# Side-chain choices in a minibinder against Cmr5

How can a small helical protein cover a surface where oily and aromatic side chains lie among polar and charged ones? It must shield the former from water without leaving the latter short of partners. That is the problem posed by a largely helical site on Lactobacillus Cmr5, a CRISPR type III-B/RAMP module-associated protein.

Target sequence: MDAKTNDVKNFFDEAVKIKEQRGKNYDNGGKSAFERSMDMYDEDNAIVVSTWPIVQKTSRLVTIAKELQQYKNNKNSELSLSSKTELIKAMDDTSKDLANYVAMQWVRNVKPYLSNGGKK

Starting binder, 78 residues: SVEEAFRRVVKAVGDAARSFAEGDYKQFEKDKAKLGEEVLNLLRALKKAGMSKSGLRDFVDFFDVPLSEDFYREIFIN

Predicted complex (target, then binder):
Amino acid sequence: MDAKTNDVKNFFDEAVKIKEQRGKNYDNGGKSAFERSMDMYDEDNAIVVSTWPIVQKTSRLVTIAKELQQYKNNKNSELSLSSKTELIKAMDDTSKDLANYVAMQWVRNVKPYLSNGGKK
Amino acid sequence: SVEEAFRRVVKAVGDAARSFAEGDYKQFEKDKAKLGEEVLNLLRALKKAGMSKSGLRDFVDFFDVPLSEDFYREIFIN
């Protein structure tokens, strides 16, 4: 595995650890908060609503990226270094959240059709 | 009713997702604000229907909705 592919794998491993930690703190009855929330909708509505966290996290990434661009344009602020560190951490957290929500949506909306189609 | 509150949230999600996908970010901010309001209404309906604080927290976390201090007290503290 080359170094770039290994970095991508490590990113997903770290995202999974965050999801597992949240599961220990918030899961009830073996279902995640995501799954419990989606079960309260009709299936066609759940497909739509299940993508909302993806939209939300994508919008947040764009906002963080624009703020980082502004940091590059303001080099003389002592607070800008501290703000850059906070923005990078926020981007890291948001990226991992986004990855998990994409995966959870896939598990709910896509995976069942892959399994069912493979059985016949 | 809880069912009506769910329907309003589903519509608001669809509207916000559409405006985002179309690149109409001014409208997206408006649609996102509307979605936030409808989620707060859903939380009230769910609380009245007997949903636990843990269950209500699931929806807050899912939608990532900012809660005013007064609303937080209403829903989670009483």

All structures and outcomes here are model predictions, not experimental results. Each candidate carries mutations in the binder and is compared with the parent, meaning the best design up to that point.

1. Is the candidate with V13E in helix 1 and F63M in helix 3 predicted to be the better binder? Result: No, it is predicted to be worse, and the starting design remains the parent. Binder Val13 rests against target Val48, Val49 and Trp52, and binder Phe63 shares the last two. The candidate cannot be placed reliably, so its contacts are unknown. A charge on this oily patch is plausibly costly, but either mutation could be responsible.

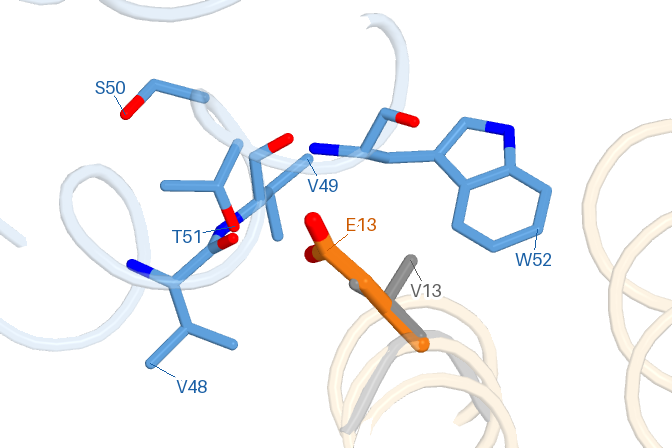
V13E overlaid on the parent's pose, with the old side chain gray, the new one orange and target residues, including Val48, Val49 and Trp52, blue. Dashes in these pictures mark polar contacts in a single prediction; a bond that most other predictions lack is treated as absent in the text.

2. Does K32E, in helix 2, retain, exceed or fall short of the parent's predicted binding? Result: It retains it, and the parent stays. Lysine and glutamate both lie against target Trp52. Since reversing the charge makes little difference, the contact probably uses the hydrocarbon stem that both side chains have.

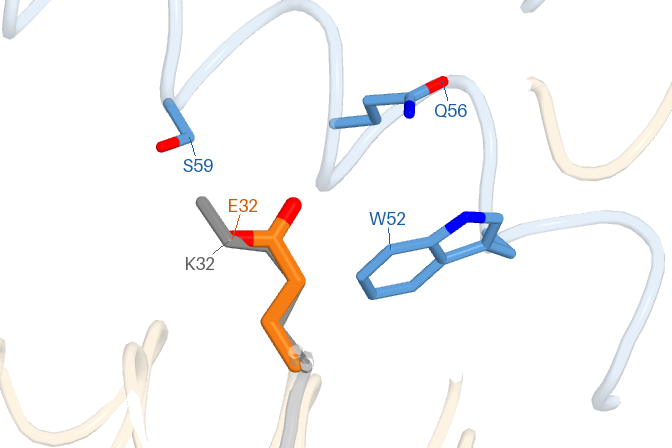
K32E beside target Trp52, Gln56 and Ser59.

3. True or false: with D58A and F59V in helix 3, the candidate is predicted to bind less tightly than the parent? Result: False; modelled binding is tighter, and both mutations carry forward. Binder Asp58 touches target Ala33 and forms a salt bridge with target Arg36. Alanine gives up the bridge but nestles against target Tyr26, Ala33 and Arg36, with a backbone hydrogen bond to target Ser37. At binder position 59, valine keeps target Met40 and loses Ser37. Binder Ser52 and Asp61 gain hydrogen bonds to target Arg36 and Tyr26, respectively. Smaller side chains may let the helix sit better, though neither mutation can be credited alone.

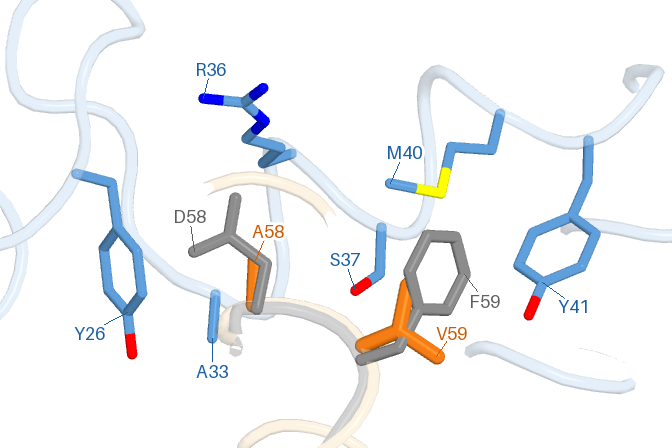
D58A and F59V with target Tyr26, Ala33, Arg36, Ser37 and Met40.

4. Is F6K, in helix 1, predicted to make a better binder? Result: Yes, it is predicted to be far better and becomes the parent. Binder Phe6 leans on target Tyr41. Lysine preserves that contact and adds a hydrogen bond to the backbone of target Met40. Its long stem and polar tip seem suited to a spot offering both a ring and a backbone carbonyl. Nearby, binder Leu46 replaces binder Met51 against target Met40, and binder Val10 trades target Val49 for Tyr41.

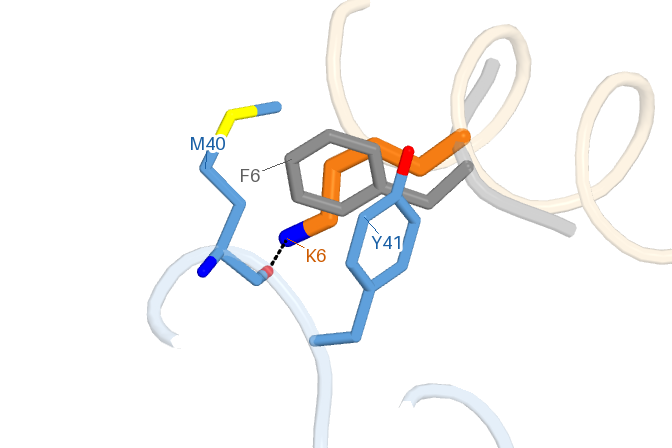
F6K beside target Met40 and Tyr41.

5. Does D61L, in helix 3, retain, exceed or fall short of the parent's computed binding? Result: It falls short and is dropped. Binder Asp61 both touches target Tyr26 and hydrogen-bonds to it, whereas leucine only grazes target Tyr26, Ala33 and Tyr101. The likely cost is a polar bond surrendered with little packing in return.

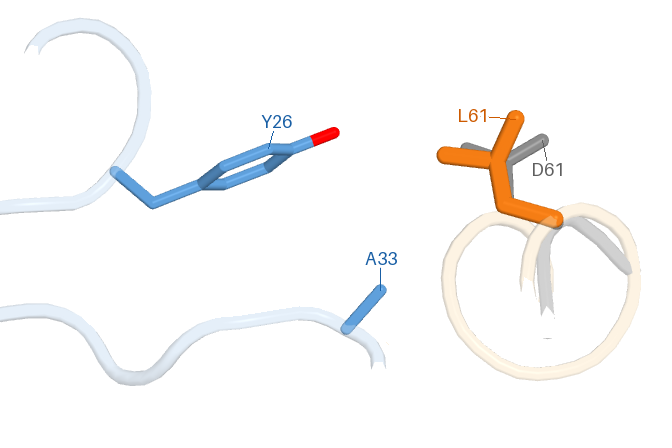
D61L near target Tyr26 and Ala33.

6. Is A17I, in helix 1, expected to bind less tightly than the parent, true or false? Result: False; it is expected to bind more tightly and is kept. Binder Ala17 hardly reaches target Val55, while isoleucine settles against target Thr51. The larger, branched side chain probably fills space that alanine leaves open.

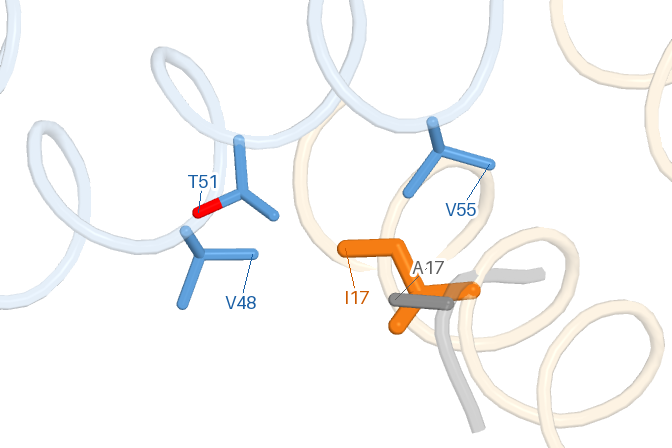
A17I with target Val48, Thr51 and Val55.

7. Do A16R in helix 1 and F63Y in helix 3 give the better predicted binder? Result: No, the prediction is far worse, and neither is kept. Binder Arg16 touches target Trp52, as alanine does. Binder Tyr63 keeps phenylalanine's contacts with target Val49 and Trp52 and adds a hydrogen bond to target Tyr41. However, binder Phe28 and Lys32 both lose target Trp52. Added bulk and polarity may disturb the packing around that ring, with each mutation's share unresolved.

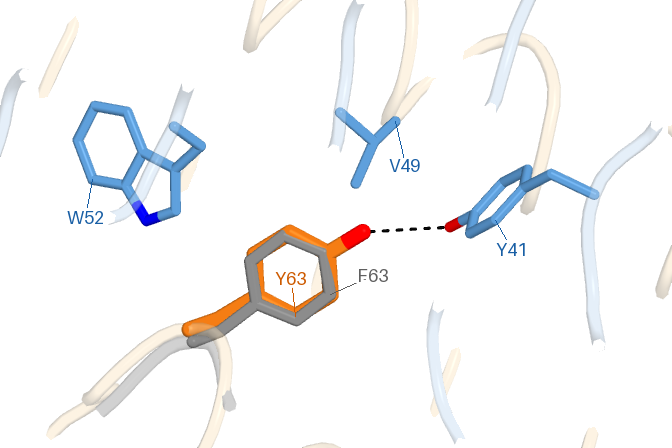
F63Y with target Tyr41, Val49 and Trp52.

8. With K32Y in helix 2 and F62W in helix 3, does modelled binding match, exceed or fall short of the parent's? Result: It falls far short, so the parent stands. Binder Tyr32 keeps target Trp52 and adds a hydrogen bond to target Gln56. Binder Phe62 sits among target Phe34, Ser37, Met38, Val49 and Pro53; tryptophan there loses Val49 and reaches target Ser50 and Tyr101. Binder Ile17 also leaves target Thr51. The double ring may be too large for this pocket, but it is not tested alone.

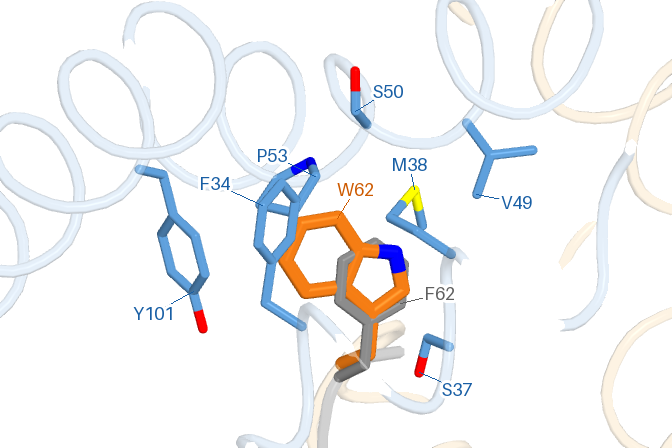
F62W among target Phe34, Met38, Val49, Ser50, Pro53 and Tyr101.

9. True or false: F28Y and L46A, both in helix 2, weaken predicted binding? Result: False; it is roughly equal, and the parent is unchanged. Either ring at binder position 28 covers target Trp52, Val55 and Ser59. Shortening binder Leu46 removes its contact with target Met40, but binder Met51 and Val59 take up that residue, which may compensate.

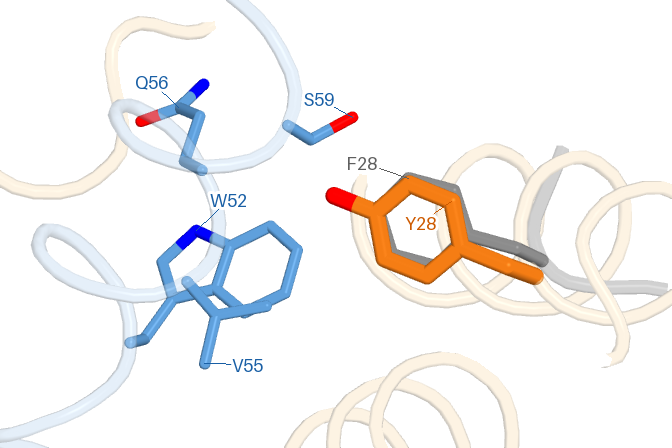
F28Y with target Trp52, Val55, Gln56 and Ser59.

10. Is the F62Y candidate, changed in helix 3, predicted to be the better binder? Result: No, it is predicted to be worse and is set aside. Tyrosine keeps all of phenylalanine's partners, adds target Ala33 and Tyr101, and hydrogen-bonds to the backbone of target Val49. Meanwhile binder Asp61 loses its packing against target Tyr26. Taking a hydroxyl out of water and fitting it into a mostly nonpolar pocket may cost more than the new bond repays.

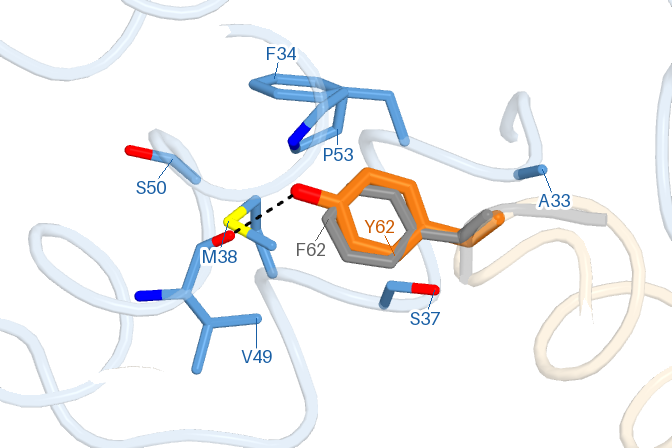
F62Y among target Ala33, Phe34, Met38, Val49 and Pro53.

11. Does F20V, in helix 1, retain, exceed or fall short of the parent's predicted affinity? Result: It falls far short and is discarded. Binder Phe20 spans target Val55, Thr58 and Ser59. Valine merely brushes target Val55, and binder Ile17 loses target Thr51. Being hydrophobic is apparently not enough here; the side chain also needs the ring's reach.

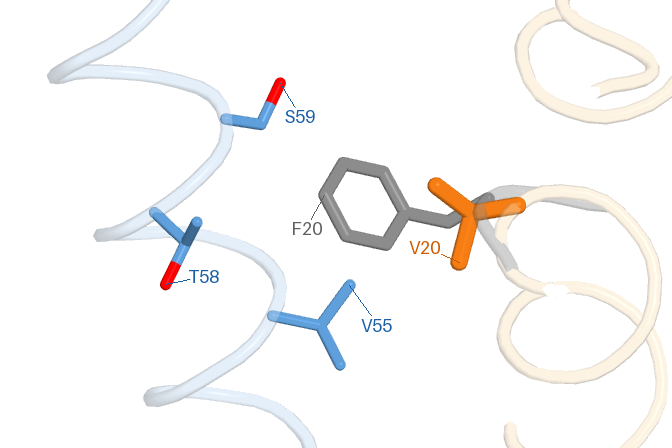
F20V beside target Val55, Thr58 and Ser59.

12. Is it true that A58M and F63M, both in helix 3, loosen computed binding? Result: True, and the parent stays. Binder Met58 meets the same target residues as alanine: Tyr26, Ala33 and Arg36. Binder Met63 keeps target Trp52 and gains a backbone hydrogen bond to it, but loses target Val49. Helix 1 also gives way, with binder Val13 leaving target Val48 and Trp52, and binder Ile17 leaving target Thr51. Either mutation could underlie this apparent loss of fit.

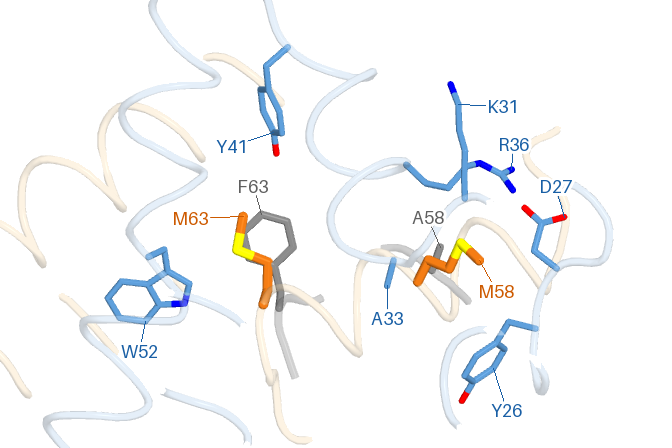
A58M and F63M with target Tyr26, Ala33, Arg36, Tyr41 and Trp52.

13. Is K6Y, in helix 1, predicted to improve on the parent? Result: No, it is predicted to be far worse, so lysine stays. Tyrosine still lies against target Met40 and Tyr41, but lysine's hydrogen bond to the Met40 backbone disappears, as does binder Leu46's contact with that methionine. Both phenylalanine and tyrosine trail lysine widely, suggesting that its flexible, hydrogen-bonding side chain matters more than aromatic surface.

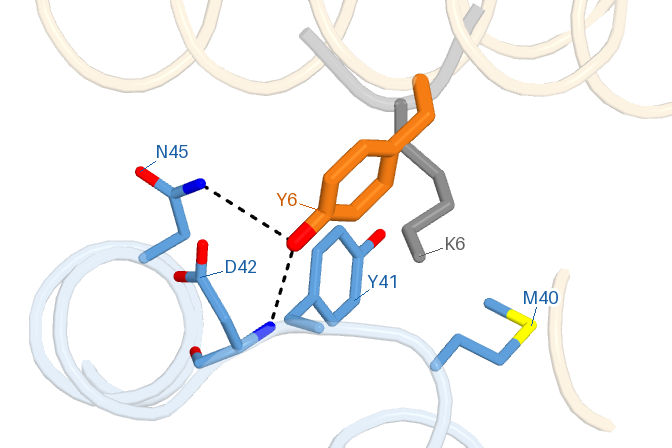
K6Y near target Met40, Tyr41, Asp42 and Asn45.

14. Do F20L in helix 1 and F63Q in helix 3 retain, exceed or fall short of the parent's modelled binding? Result: They fall far short and are rejected. Binder Leu20 loses target Thr58 and Ser59 and only skims Val55. Binder Gln63 makes glancing contact with target Val49, Trp52 and Gln56, where phenylalanine sits firmly on the first two. Removing both rings probably leaves two patches poorly covered, though the costs cannot be separated.

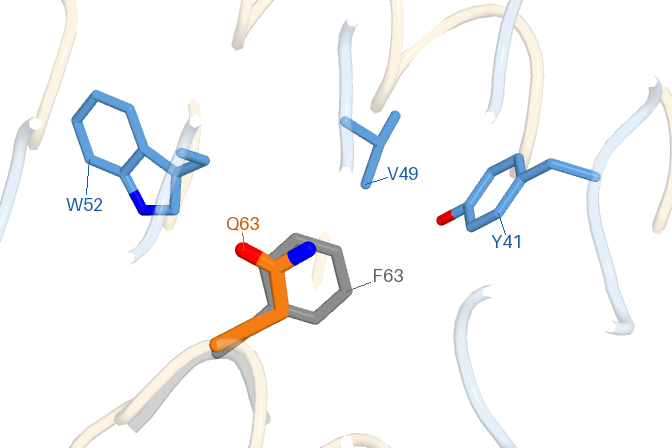
F63Q with target Tyr41, Val49 and Trp52.

15. True or false: M51W, in a binder loop, is predicted to bind less tightly? Result: False; predicted binding is about equal, and methionine remains. Binder Met51 scarcely meets target Met40, while tryptophan rests against it. The extra contact may add little because other binder side chains already cover that residue.

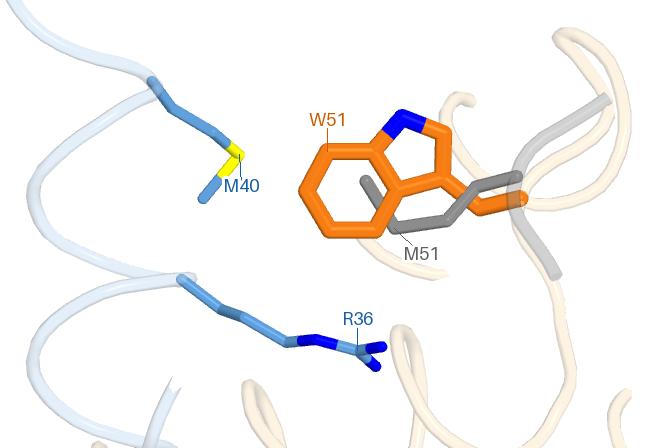
M51W beside target Arg36 and Met40.

16. Is F63I, in helix 3, expected to give the better binder? Result: No, it is expected to be worse and is not adopted. Like methionine at this position, isoleucine touches target Trp52 and makes a backbone hydrogen bond to it, yet loses target Val49. This single mutation suggests that phenylalanine is valuable because it bridges both residues.

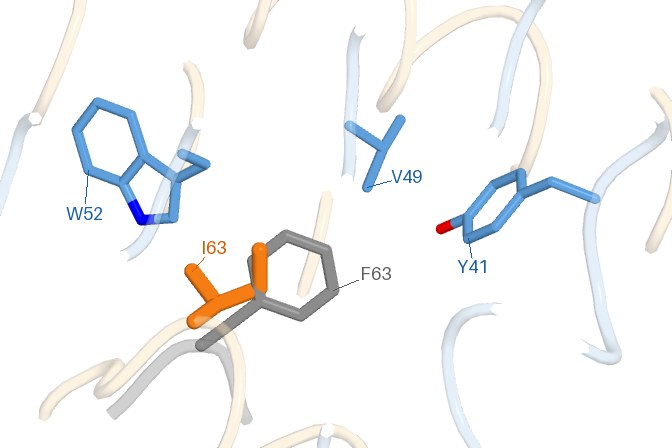
F63I with target Tyr41, Val49 and Trp52.

17. With V10L in helix 1 and L46H in helix 2, does predicted binding match, exceed or fall short of the parent's? Result: It falls far short, and neither carries forward. Binder Val10 contacts target Tyr41 and Asn45; leucine shifts to target Asn45 and Val48. Binder His46 largely loses leucine's hold on target Met40, and binder Val13 and Ile17 lose target Val48 and Thr51, respectively. Since alanine at binder position 46 is tolerated in candidate 9, crowding by binder Leu10 is plausible, although histidine may carry its own penalty.

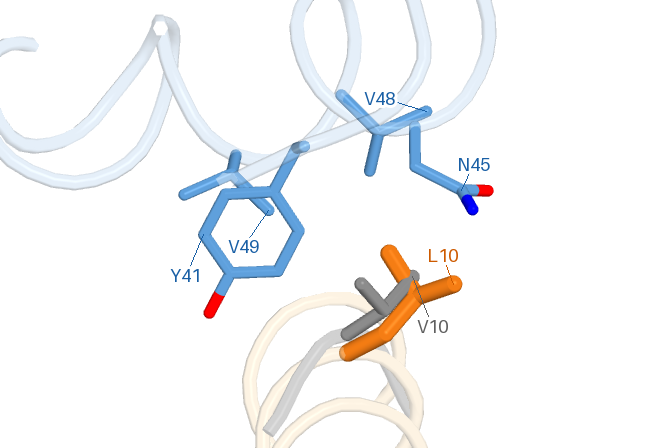
V10L among target Tyr41, Asn45, Val48 and Val49.

18. Is it true that K32E, in helix 2 of the current parent, weakens modelled binding? Result: False; it is roughly equal, and the parent stays. Glutamate keeps lysine's contact with target Trp52, while binder Asp64 gains a salt bridge to target Lys57 with no evident net benefit. The charge at binder position 32 thus seems unimportant in both parents.

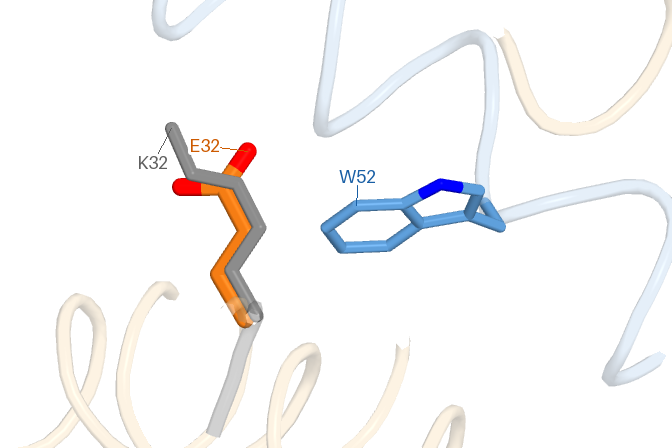
K32E beside target Trp52.

19. Are V13M in helix 1 and F62Y in helix 3 predicted to make the better binder? Result: No, they are predicted to be far worse and are dropped. Binder Met13 adds target Val49 to valine's partners, target Val48 and Trp52. Binder Tyr62 again hydrogen-bonds to the target Val49 backbone. However, binder Phe63 loses target Val49, and binder Ile17 moves from target Thr51 to Trp52. The drop exceeds that for F62Y alone, suggesting that methionine adds to the harm by displacing its neighbors.

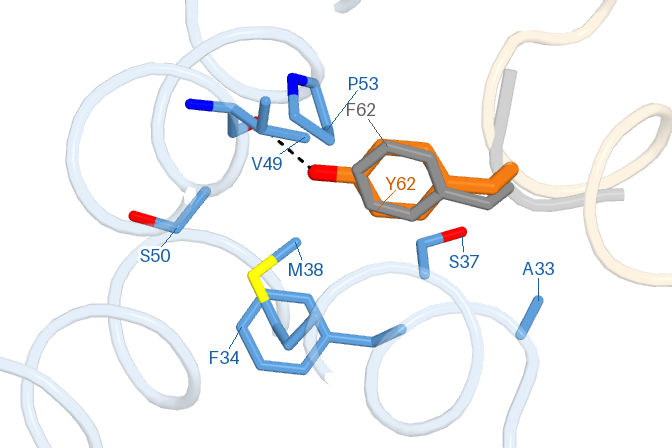
F62Y with target Phe34, Ser37, Met38, Val49 and Pro53.

The best design overall is candidate 6, which carries F6K, A17I, D58A and F59V. It is predicted to bind far better than the starting design, and its interface is modelled with confidence.

Final sequence: SVEEAKRRVVKAVGDAIRSFAEGDYKQFEKDKAKLGEEVLNLLRALKKAGMSKSGLRAVVDFFDVPLSEDFYREIFIN

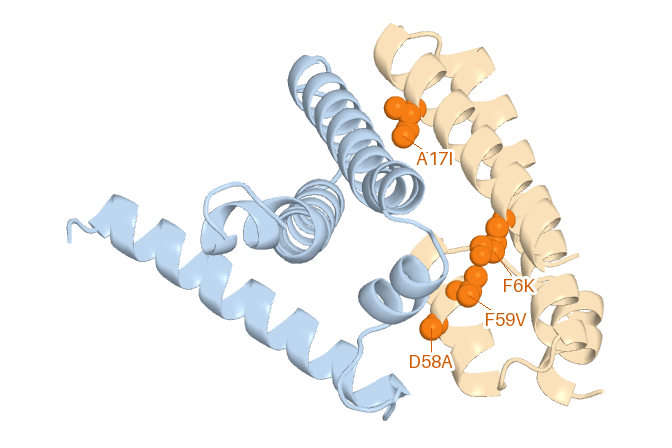
The final complex, with the target pale blue, the binder pale orange and the side chains that differ from the start as orange spheres.

What does this target want from a binder? The predictions favor a closely fitted nonpolar core with phenylalanine at binder positions 20, 62 and 63. The first reaches across target Val55, Thr58 and Ser59, the second fills the pocket around target Phe34, Met38 and Pro53, and the third bridges target Val49 and Trp52. Along binder helix 1, they favor isoleucine at 17 and, on evidence from paired mutations only, keeping the compact Val10, Val13 and Ala16.

Around that core, they favor binder Lys6 bonding to the target Met40 backbone, binder Asp61 bonding to target Tyr26, and the small binder pair Ala58 and Val59. Binder positions 28, 32, 46 and 51 tolerate some changes without gain. The predictions argue against a ring at binder position 6, leucine at 61, a hydroxyl or extra bulk at 62, and smaller, nonaromatic side chains at 20 or 63, even where the replacement brings a new hydrogen bond.